The target was a calcium-binding protein from an unclassified Okeania, possibly a single domain of it.

Target sequence: MIGTGNAVGNFNASTDQTGVENWEESSEDEEIIGTNQNDTLIGNEGNDQITGRQGNDLLIGVNPDSNTPGRGEVDDIWGNRGTDIFVLGDEDVVYYDDGQTNTTGAEDLAVIYDFEPNRDRIQLHGNADDYQLQLSENQQHTQIFSIANQNQPELIALVQNHTELVLNSDQFNFV

Starting binder sequence: DEEEKFREEFLKLAKENKEEAKKEFKKYIKDFLEKYKDKLDEDEKEMNKNLLESPADEGWPERAVRFLILLRRKRKKLNQ

Modelled complex:
């Protein structure tokens, strides 16, 4: 368990486990719980529940060292209190994009439950023009679609209970 | 195993009667909050309350059963 990169039961694991080792192969759906300090939480493989708690947290649902981070994963992410960054992409790649141009389902996405627009941020790869925001069918949530290299939008994230997000705002950090 | 059987049964219920599955999901979370509120901090309580709000339909049955399994694991730890 300690070698899987999850933070359950290890208050300093976020800083020590940031990209260090993932040497256990059996990964089931895991609950990853931060401390009340600034944590870096990495869900790695599997459909995970990630809880930042207090502090300014960096929340990564995927294995960022994978060639296809987030493929086939549905992660549930809470930042809780503090100024948190929900990482849905890095300098190299979009997370939760399965690479299939004909797939637009919810087989791989991050679900962000408690985004605070005044202090939290969502990190995305590339530029605002690579994405499209859309309201969910019930009009209560925002869907984030990647559209950079495809004729069809690819759903990568759902931000619950927000309908007024703006890609060209301080809510998003493009890298 | 016991978790996989539970998952299959919940997903079957959700396919056959989505409204009953939603009712059972919410009942579990309400019962969990009521029984363990003194062992949960405010962030944990808020997380469970988020699950009772109007959930998005995207992947809902699979997300719901995953939450139920995680809450069942947490219940076992809280009872130890």
């Amino acid at each position: 368990m300690i070698g899987t990169g999850n933070a359950v039961g290890n208050f300093n694991a976020s800083t020590d486990q940031t990209g260090v080792e993932n040497w256990e192969e059996s990964s089931e759906d895991e609950e990853i719980i931060g401390t009340n300090q600034n944590d870096t939480l990495i869900g790695n493989e599997g459909n995970d529940q990630i809880t930042g708690r207090q502090g300014n947290d960096l929340l990564i649902g995927v294995n960022p060292d994978s060639n296809t981070p987030g493929r086939g994963e549905v992660d549930d992410i809470w930042g809780n209190r503090g100024t948190d960054i929900f990482v849905l992409g890095d300098e190299d790649v979009v997370y939760y994009d399965d690479g299939q141009t004909n797939t637009t389902g919810a087989e791989d996405l991050a679900v962000i439950y408690d985004f605070e627009p005044n202090r939290d941020r969502i990190q995305l790869h590339g530029n605002a023009d690579d994405y499209q925001l859309q309201l969910s069918e019930n009009q209560q949530h925002t869907q984030i679609f990647s559209i950079a290299n495809q004729n069809q939008p690819e759903l990568i994230a759902l931000v619950q209970n927000h309908t007024e997000l703006v890609l060209n705002s301080d809510q998003f950090n493009f890298v | 195993d016991e978790e996989e059987k539970f998952r299959e049964e919940f997903l079957k219920l959700a396919k056959e009667n989505k409204e009953e599955a939603k009712k059972e999901f919410k009942k579990y979370i309400k019962d969990f909050l009521e029984k363990y509120k003194d062992k949960l901090d405010e962030d944990e309580k808020e997380m469970n309350k988020n699950l009772l709000e109007s959930p998005a339909d995207e992947g809902w049955p699979e997300r719901a059963v995953r939450f139920l399994i995680l809450l069942r694991r947490k219940r076992k730890k809280l009872n130890q």

All structures and binding effects described here were computed, not measured.

## Design 1

The mutations were S54->D/G59->M/R63->Q/F67->H. Binder S54 had hydrogen-bonded through its backbone to target H141, and G59 had grazed A106. R63 had lain against target V74 and V111 and hydrogen-bonded to Y113, while F67 had rested on Q49, D76, W78 and Y113.

These changes probably left the binder binding far less tightly, and the start remained the running best. No reliable complex emerged. Removing arginine's charge beside an acidic surface may have contributed.

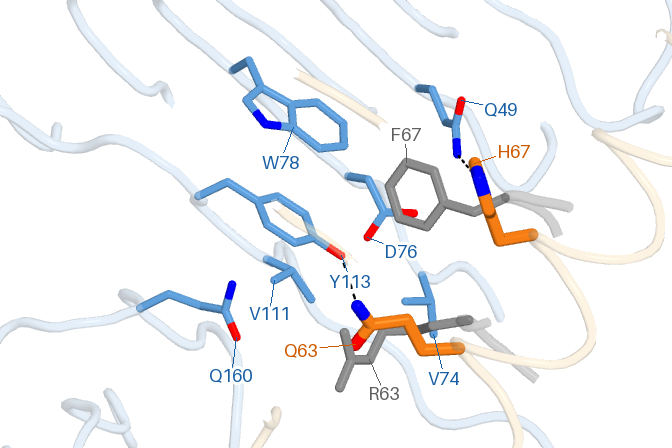
R63->Q/F67->H near target D76, W78 and Y113, with old side chains gray, new ones orange and target residues blue. Here and below, any dashes link polar atoms that lie close in one sampled model; the discussion ignores those that don't recur across predictions.

## Design 2

D43->N/R73->I replaced an aspartate that touched target N80 and formed a salt bridge with R81, and an arginine that hydrogen-bonded to the backbone of target D29.

Predicted affinity decreased, and the pair was dropped. The binder's placement was uncertain, but asparagine cannot form the salt bridge, and isoleucine's side chain cannot hydrogen-bond.

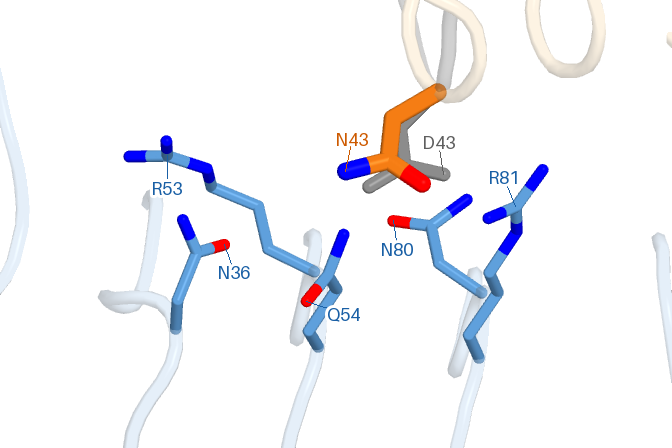
D43->N beside target N80 and R81.

## Design 3

In E44->K/M47->Y/S54->G/P55->H, the main contacts at stake were binder M47's with target Q49, T51 and W78, and S54's backbone bond to H141. Binder E44 had only skimmed target R53, and P55 had brushed N138, H141 and Q160.

The modelled binder held on far more loosely than the running best and was discarded. It found no dependable position. Glycine and the loss of proline may have made the loop too flexible.

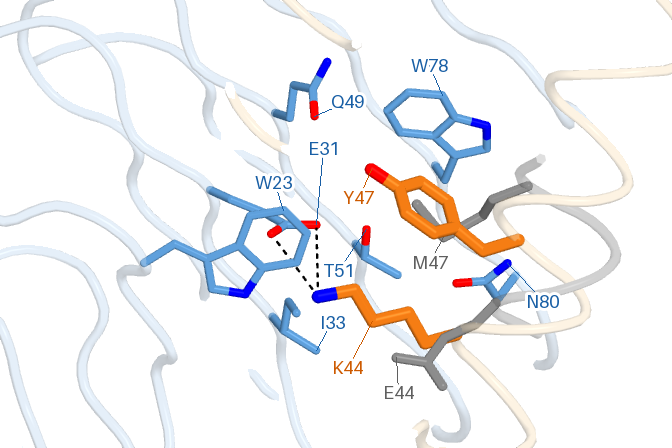
M47->Y/E44->K near target Q49, T51 and W78.

## Design 4

N50->M/L51->V changed neighbors on the binder's third helix. N50 had hydrogen-bonded to target W78, and L51 had nestled against W78 and Y113.

The mutations probably left binding much weaker and were not kept. No credible arrangement was found. Methionine lacks asparagine's hydrogen-bonding amide, and the shorter valine may not have reached the aromatic rings.

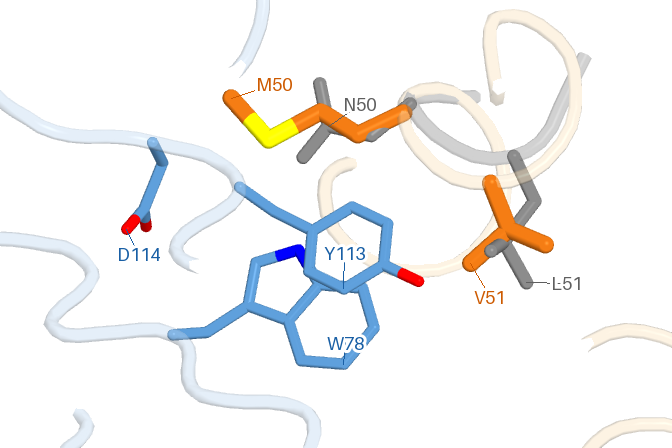
N50->M/L51->V laid onto the earlier pose, near target W78 and Y113.

## Design 5

D43->S/A56->M removed the aspartate paired with target R81 and enlarged a loop alanine that touched target H141 and L158, its backbone bonded to H141.

Affinity was expected to fall, so the start stayed in place. The complex was poorly defined. As in design 2, the lost charge at binder position 43 was a plausible but unisolated cause.

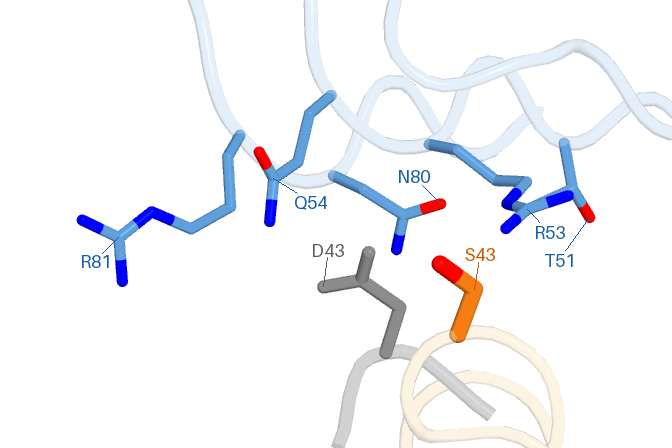
D43->S near target R53, N80 and R81.

## Design 6

E53->D/S54->R shortened a glutamate that hydrogen-bonded to target N161 and replaced the serine whose backbone met target H141.

The binder was predicted to hold on far more loosely than the running best, which was retained. No trustworthy pose resulted. Aspartate may have fallen short of N161, or arginine may have disturbed the loop.

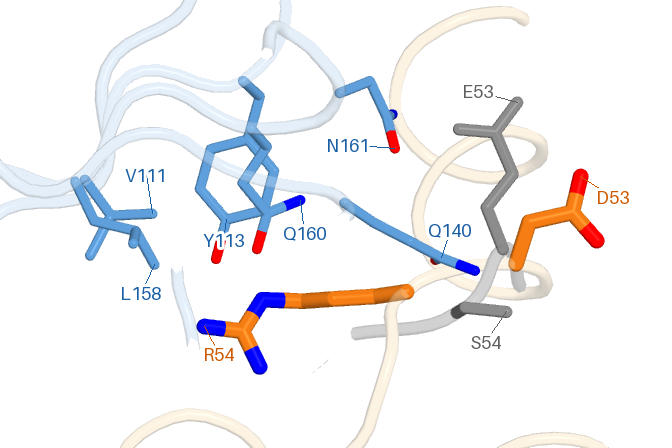
S54->R/E53->D laid onto the earlier pose, near target Q140, Q160 and N161.

## Design 7

The mutations were M47->N/E58->M/R63->H/L70->I. Binder M47 had covered target Q49, T51 and W78, and E58 had bonded to Q143 and touched L155. R63 had contacted target V74, V111 and Y113, and L70 had leaned on Q49.

These probably left the binder binding about as tightly, and were not adopted. The new asparagine hydrogen-bonded to target T51, W78 and N80, and the histidine to D76. The methionine met target L158, and the isoleucine added D29. Binder E53 and S54 lost their bonds to target N161 and H141, so gains and losses may have cancelled.

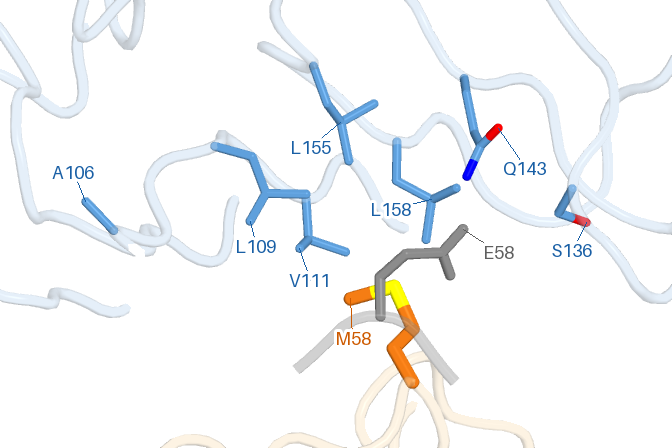
E58->M near target Q143, L155 and L158.

## Design 8

R7->W/L70->S replaced a first-helix arginine that scarcely reached target D29 and the leucine resting on target Q49.

Predicted affinity stayed roughly level, and the start remained the running best. The binder shifted: W7 met target W23, S70 hydrogen-bonded to E31, and R63 gained a salt bridge with D76. These contacts possibly offset those that binder S54 and A56 lost at target H141.

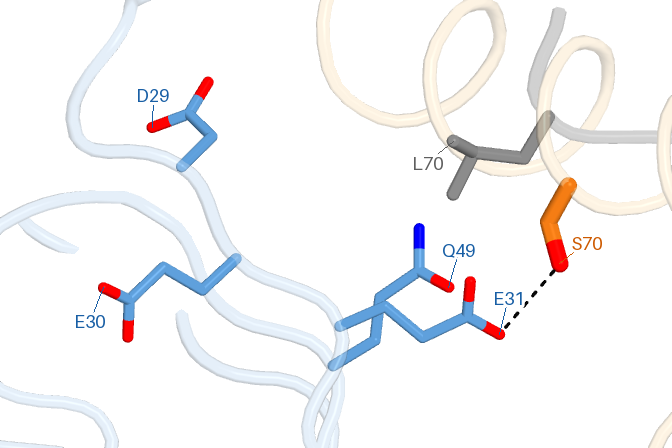
L70->S near target E31 and Q49.

## Design 9

A56->M/R63->A enlarged the alanine against target H141 and L158 and truncated the arginine spanning target V74, V111 and Y113.

The computed grip was far looser than the running best's, and neither mutation was kept. The binder could not be placed reliably. Unlike histidine in design 7, alanine at 63 offered little surface and no side-chain hydrogen bond, though M56 may have shared the blame.

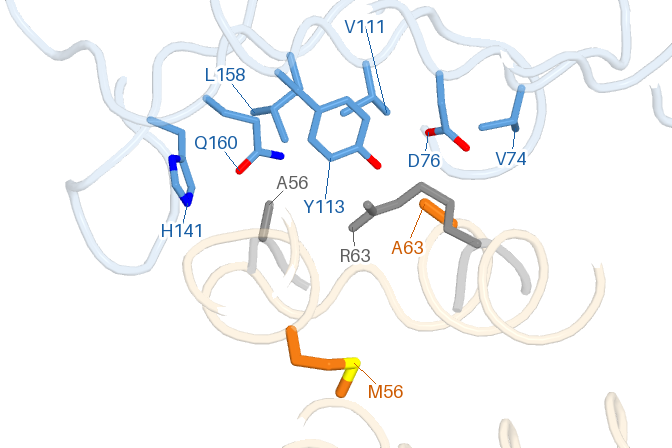
R63->A/A56->M near target V74, Y113, H141 and L158.

## Design 10

R63->Y/R66->W put aromatic rings in place of fourth-helix arginines. Binder R63 had touched target V74, V111 and Y113. R66 had lain along target D29 and N47, bonded to V74's backbone and formed a salt bridge with D76.

The pair probably left binding much weaker and was set aside. No convincing complex formed. Bulky neutral rings likely suited this acidic patch poorly.

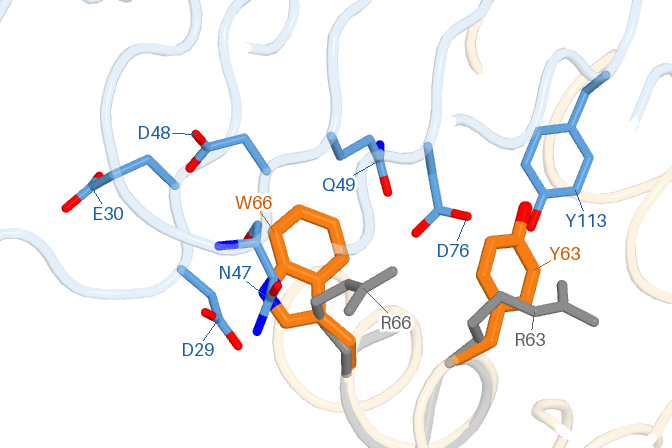
R63->Y/R66->W laid onto the earlier pose, near target D29, D76 and Y113.

## Design 11

F67->A/L70->F removed the ring lying on target Q49, D76, W78 and Y113 and introduced one a helical turn away, where leucine had touched target Q49.

Predicted affinity increased, and this became the running best. Binder F70 spread across target D29, E30, E31 and Q49, while A67 only grazed Q49. Binder N50 gained contact with target W78 and a backbone bond to Q160, and R63 settled against D76. The smaller residue at 67 may have let the helices seat better while F70 covered more surface, but neither mutation was tested alone.

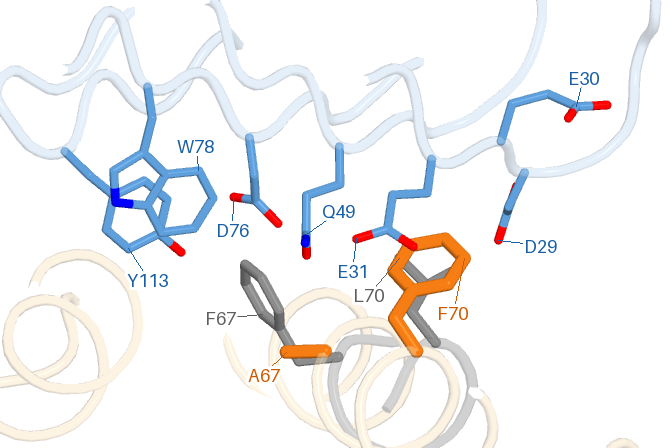
L70->F/F67->A near target D29, E30, E31, Q49 and W78.

## Design 12

E58->P/G59->T altered the approach to the fourth helix. In the running best, E58 had touched target L109 and L155 and bonded to Q143, while G59 had no lasting contact.

The modelled binder held on more tightly than the running best and replaced it. Binder T59 sat against target V74, A106 and L109, while P58 merely brushed A106. Binder P55 gained target H141 and L158, although S54 lost its bonds to Q140 and H141. Threonine's methyl group plausibly suited the nonpolar patch, and proline may have stiffened the loop.

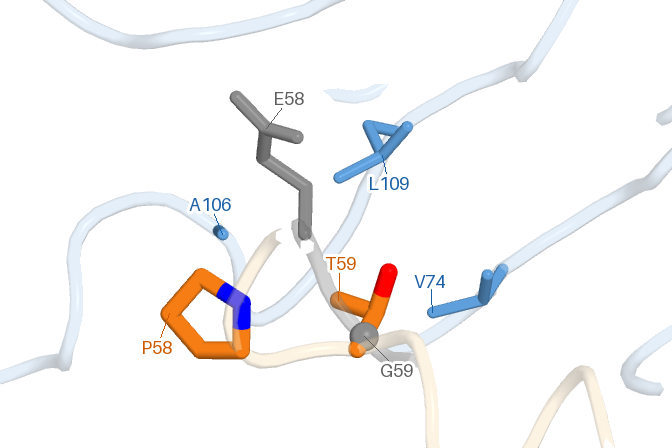
E58->P/G59->T near target V74, A106 and L109, with the old binder laid onto the new pose.

## Design 13

The mutations were D31->E/M47->N/N50->Q/F70->H. Binder D31 had no persistent contact, and M47 had rested on target T51 and W78. N50 had engaged target W78, Y113 and Q160, and F70 had covered E30, E31 and Q49.

They probably left the binder binding far less tightly, so design 12 stood. The pose moved. The new asparagine bonded as in design 7, but Q50 kept only its bond to target W78, H70 lost target E31, and T59 left target V74. Since M47->N had been tolerated before, positions 50 and 70 were the likelier causes.

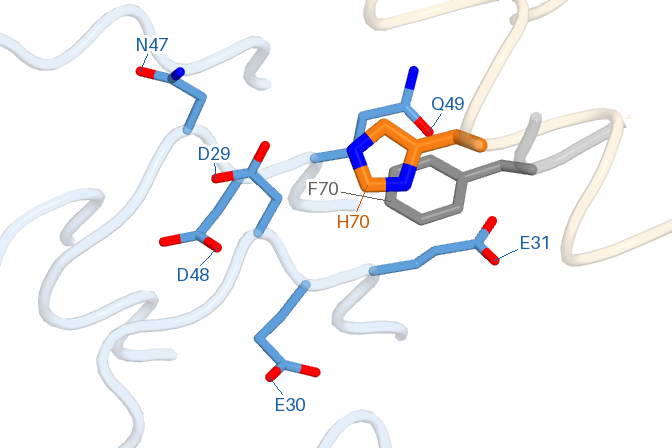
F70->H near target D29, E30, E31 and Q49.

## Design 14

E53->K/T59->F reversed a charge that lightly touched target H141, Q160 and N161, and enlarged the threonine against target V74, A106 and L109.

Affinity was predicted to drop sharply, and both were rejected. No firm placement emerged. Phenylalanine may have been too large for the space threonine filled, as methionine may have been in design 1.

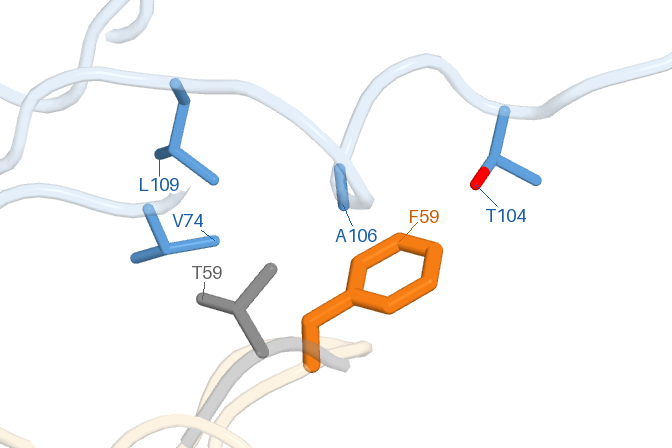
T59->F near target V74, A106 and L109.

## Design 15

K30->E/V65->A changed residues on the binder's second and fourth helices, neither in sustained contact with the target.

The binder was expected to hold on about as tightly as the running best, which remained design 12. Neither replacement engaged the target, likely explaining the indifference.

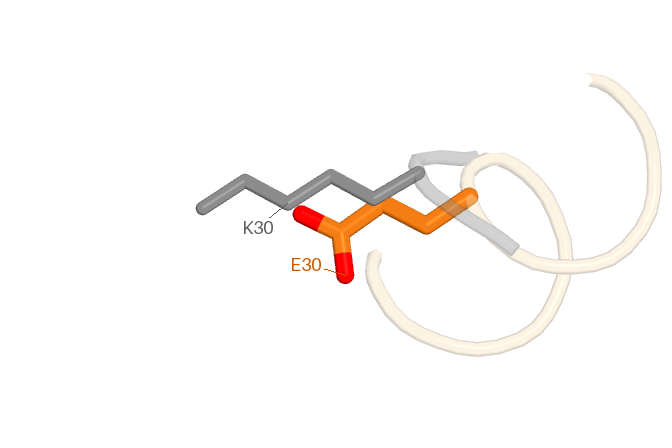
The binder's K30->E, with no target residue close enough to draw.

## Design 16

N50->M/R66->Y replaced the asparagine engaging target W78, Y113 and Q160, and the arginine that paired with target D76 and bonded to the backbones of target N47 and V74.

These probably left binding much weaker and were not carried forward. The complex could not be modelled reliably. Losing the amide and the positive charge likely broke polar anchors on both helices.

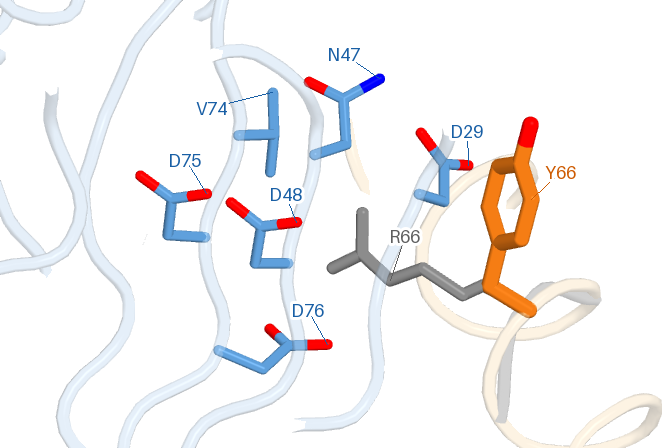
R66->Y laid onto the earlier pose, near target N47, V74 and D76.

## Design 17

D41->L/D57->G removed loop aspartates. Binder D41 had formed a salt bridge with target R53, and D57 had rested against target L158.

Computed affinity fell steeply, leaving design 12 in place. No dependable pose was obtained. Leucine could not pair with arginine, and glycine may have loosened the loop.

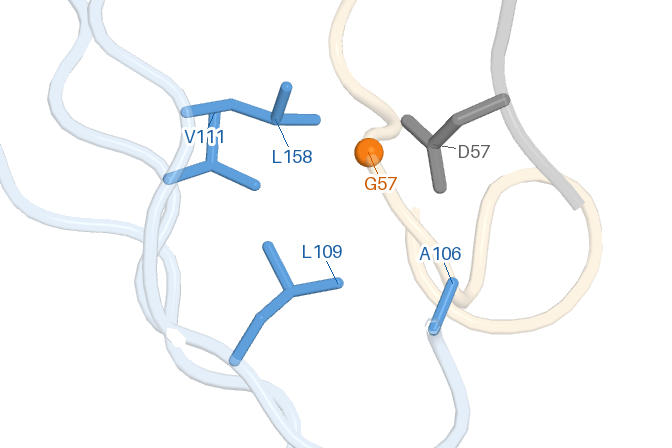
D57->G laid onto the earlier pose, near target L109, V111 and L158.

## Design 18

A56->E/W60->Q/A64->Q/R75->E changed a loop residue and three on the fourth helix, none steadily touching the target in the running best.

The binder was predicted to hold on more tightly than the running best, and all four were kept. The new side chains made no lasting target contacts either. Binder P55 gained target Q160, while D43 lost a salt bridge with target R53. The contacts did not explain the improvement.

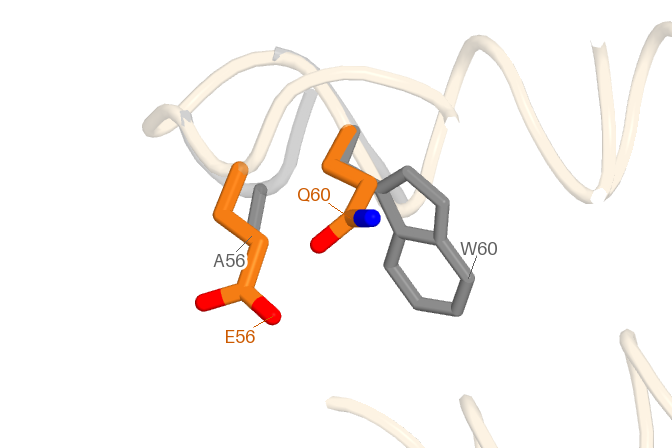
A56->E/W60->Q, with no target residue close enough to draw.

## What the target wants

Design 18 was the overall best, combining the mutations of designs 11, 12 and 18. Its interface was modelled with confidence, and its predicted binding was far stronger than the start's.

Final binder sequence: DEEEKFREEFLKLAKENKEEAKKEFKKYIKDFLEKYKDKLDEDEKEMNKNLLESPEDPTQPERQVRALIFLRRKEKKLNQ

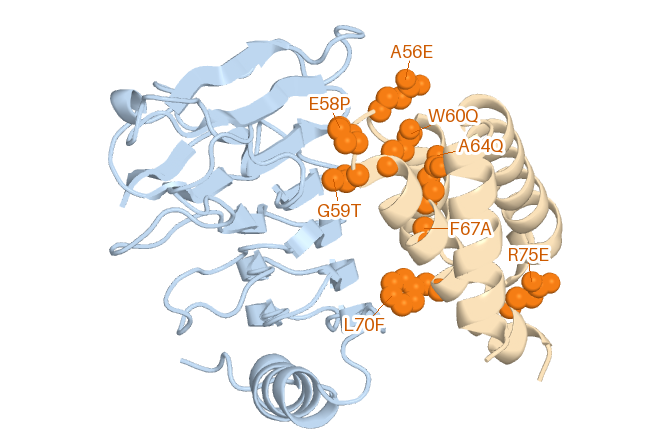
The final complex, target pale blue and binder pale orange, with side chains that differ from the start as orange spheres.

The predictions favored binder aspartates at 41 and 43 opposite target R53 and R81, and M47, N50 and L51 gathered around target W78. On the fourth helix they favored R63 reaching target V74, D76, V111 and Y113, and R66 paired with D76. A small residue at 67 worked together with phenylalanine at 70, which covered target D29 to E31 and Q49. Around the loop, they favored binder E53 bonded to target N161, P55 against V111, H141, L158 and Q160, D57 against L158, and proline at 58 followed by a compact threonine beside V74.

The predictions argued against replacing binder N50 or S54, neutralizing D41 or D43, putting aromatics at 66, or adding bulky side chains at 59. Positions 47 and 63 tolerated asparagine and histidine in one combination. Every design changed several residues, so these preferences remained inferences about groups of mutations.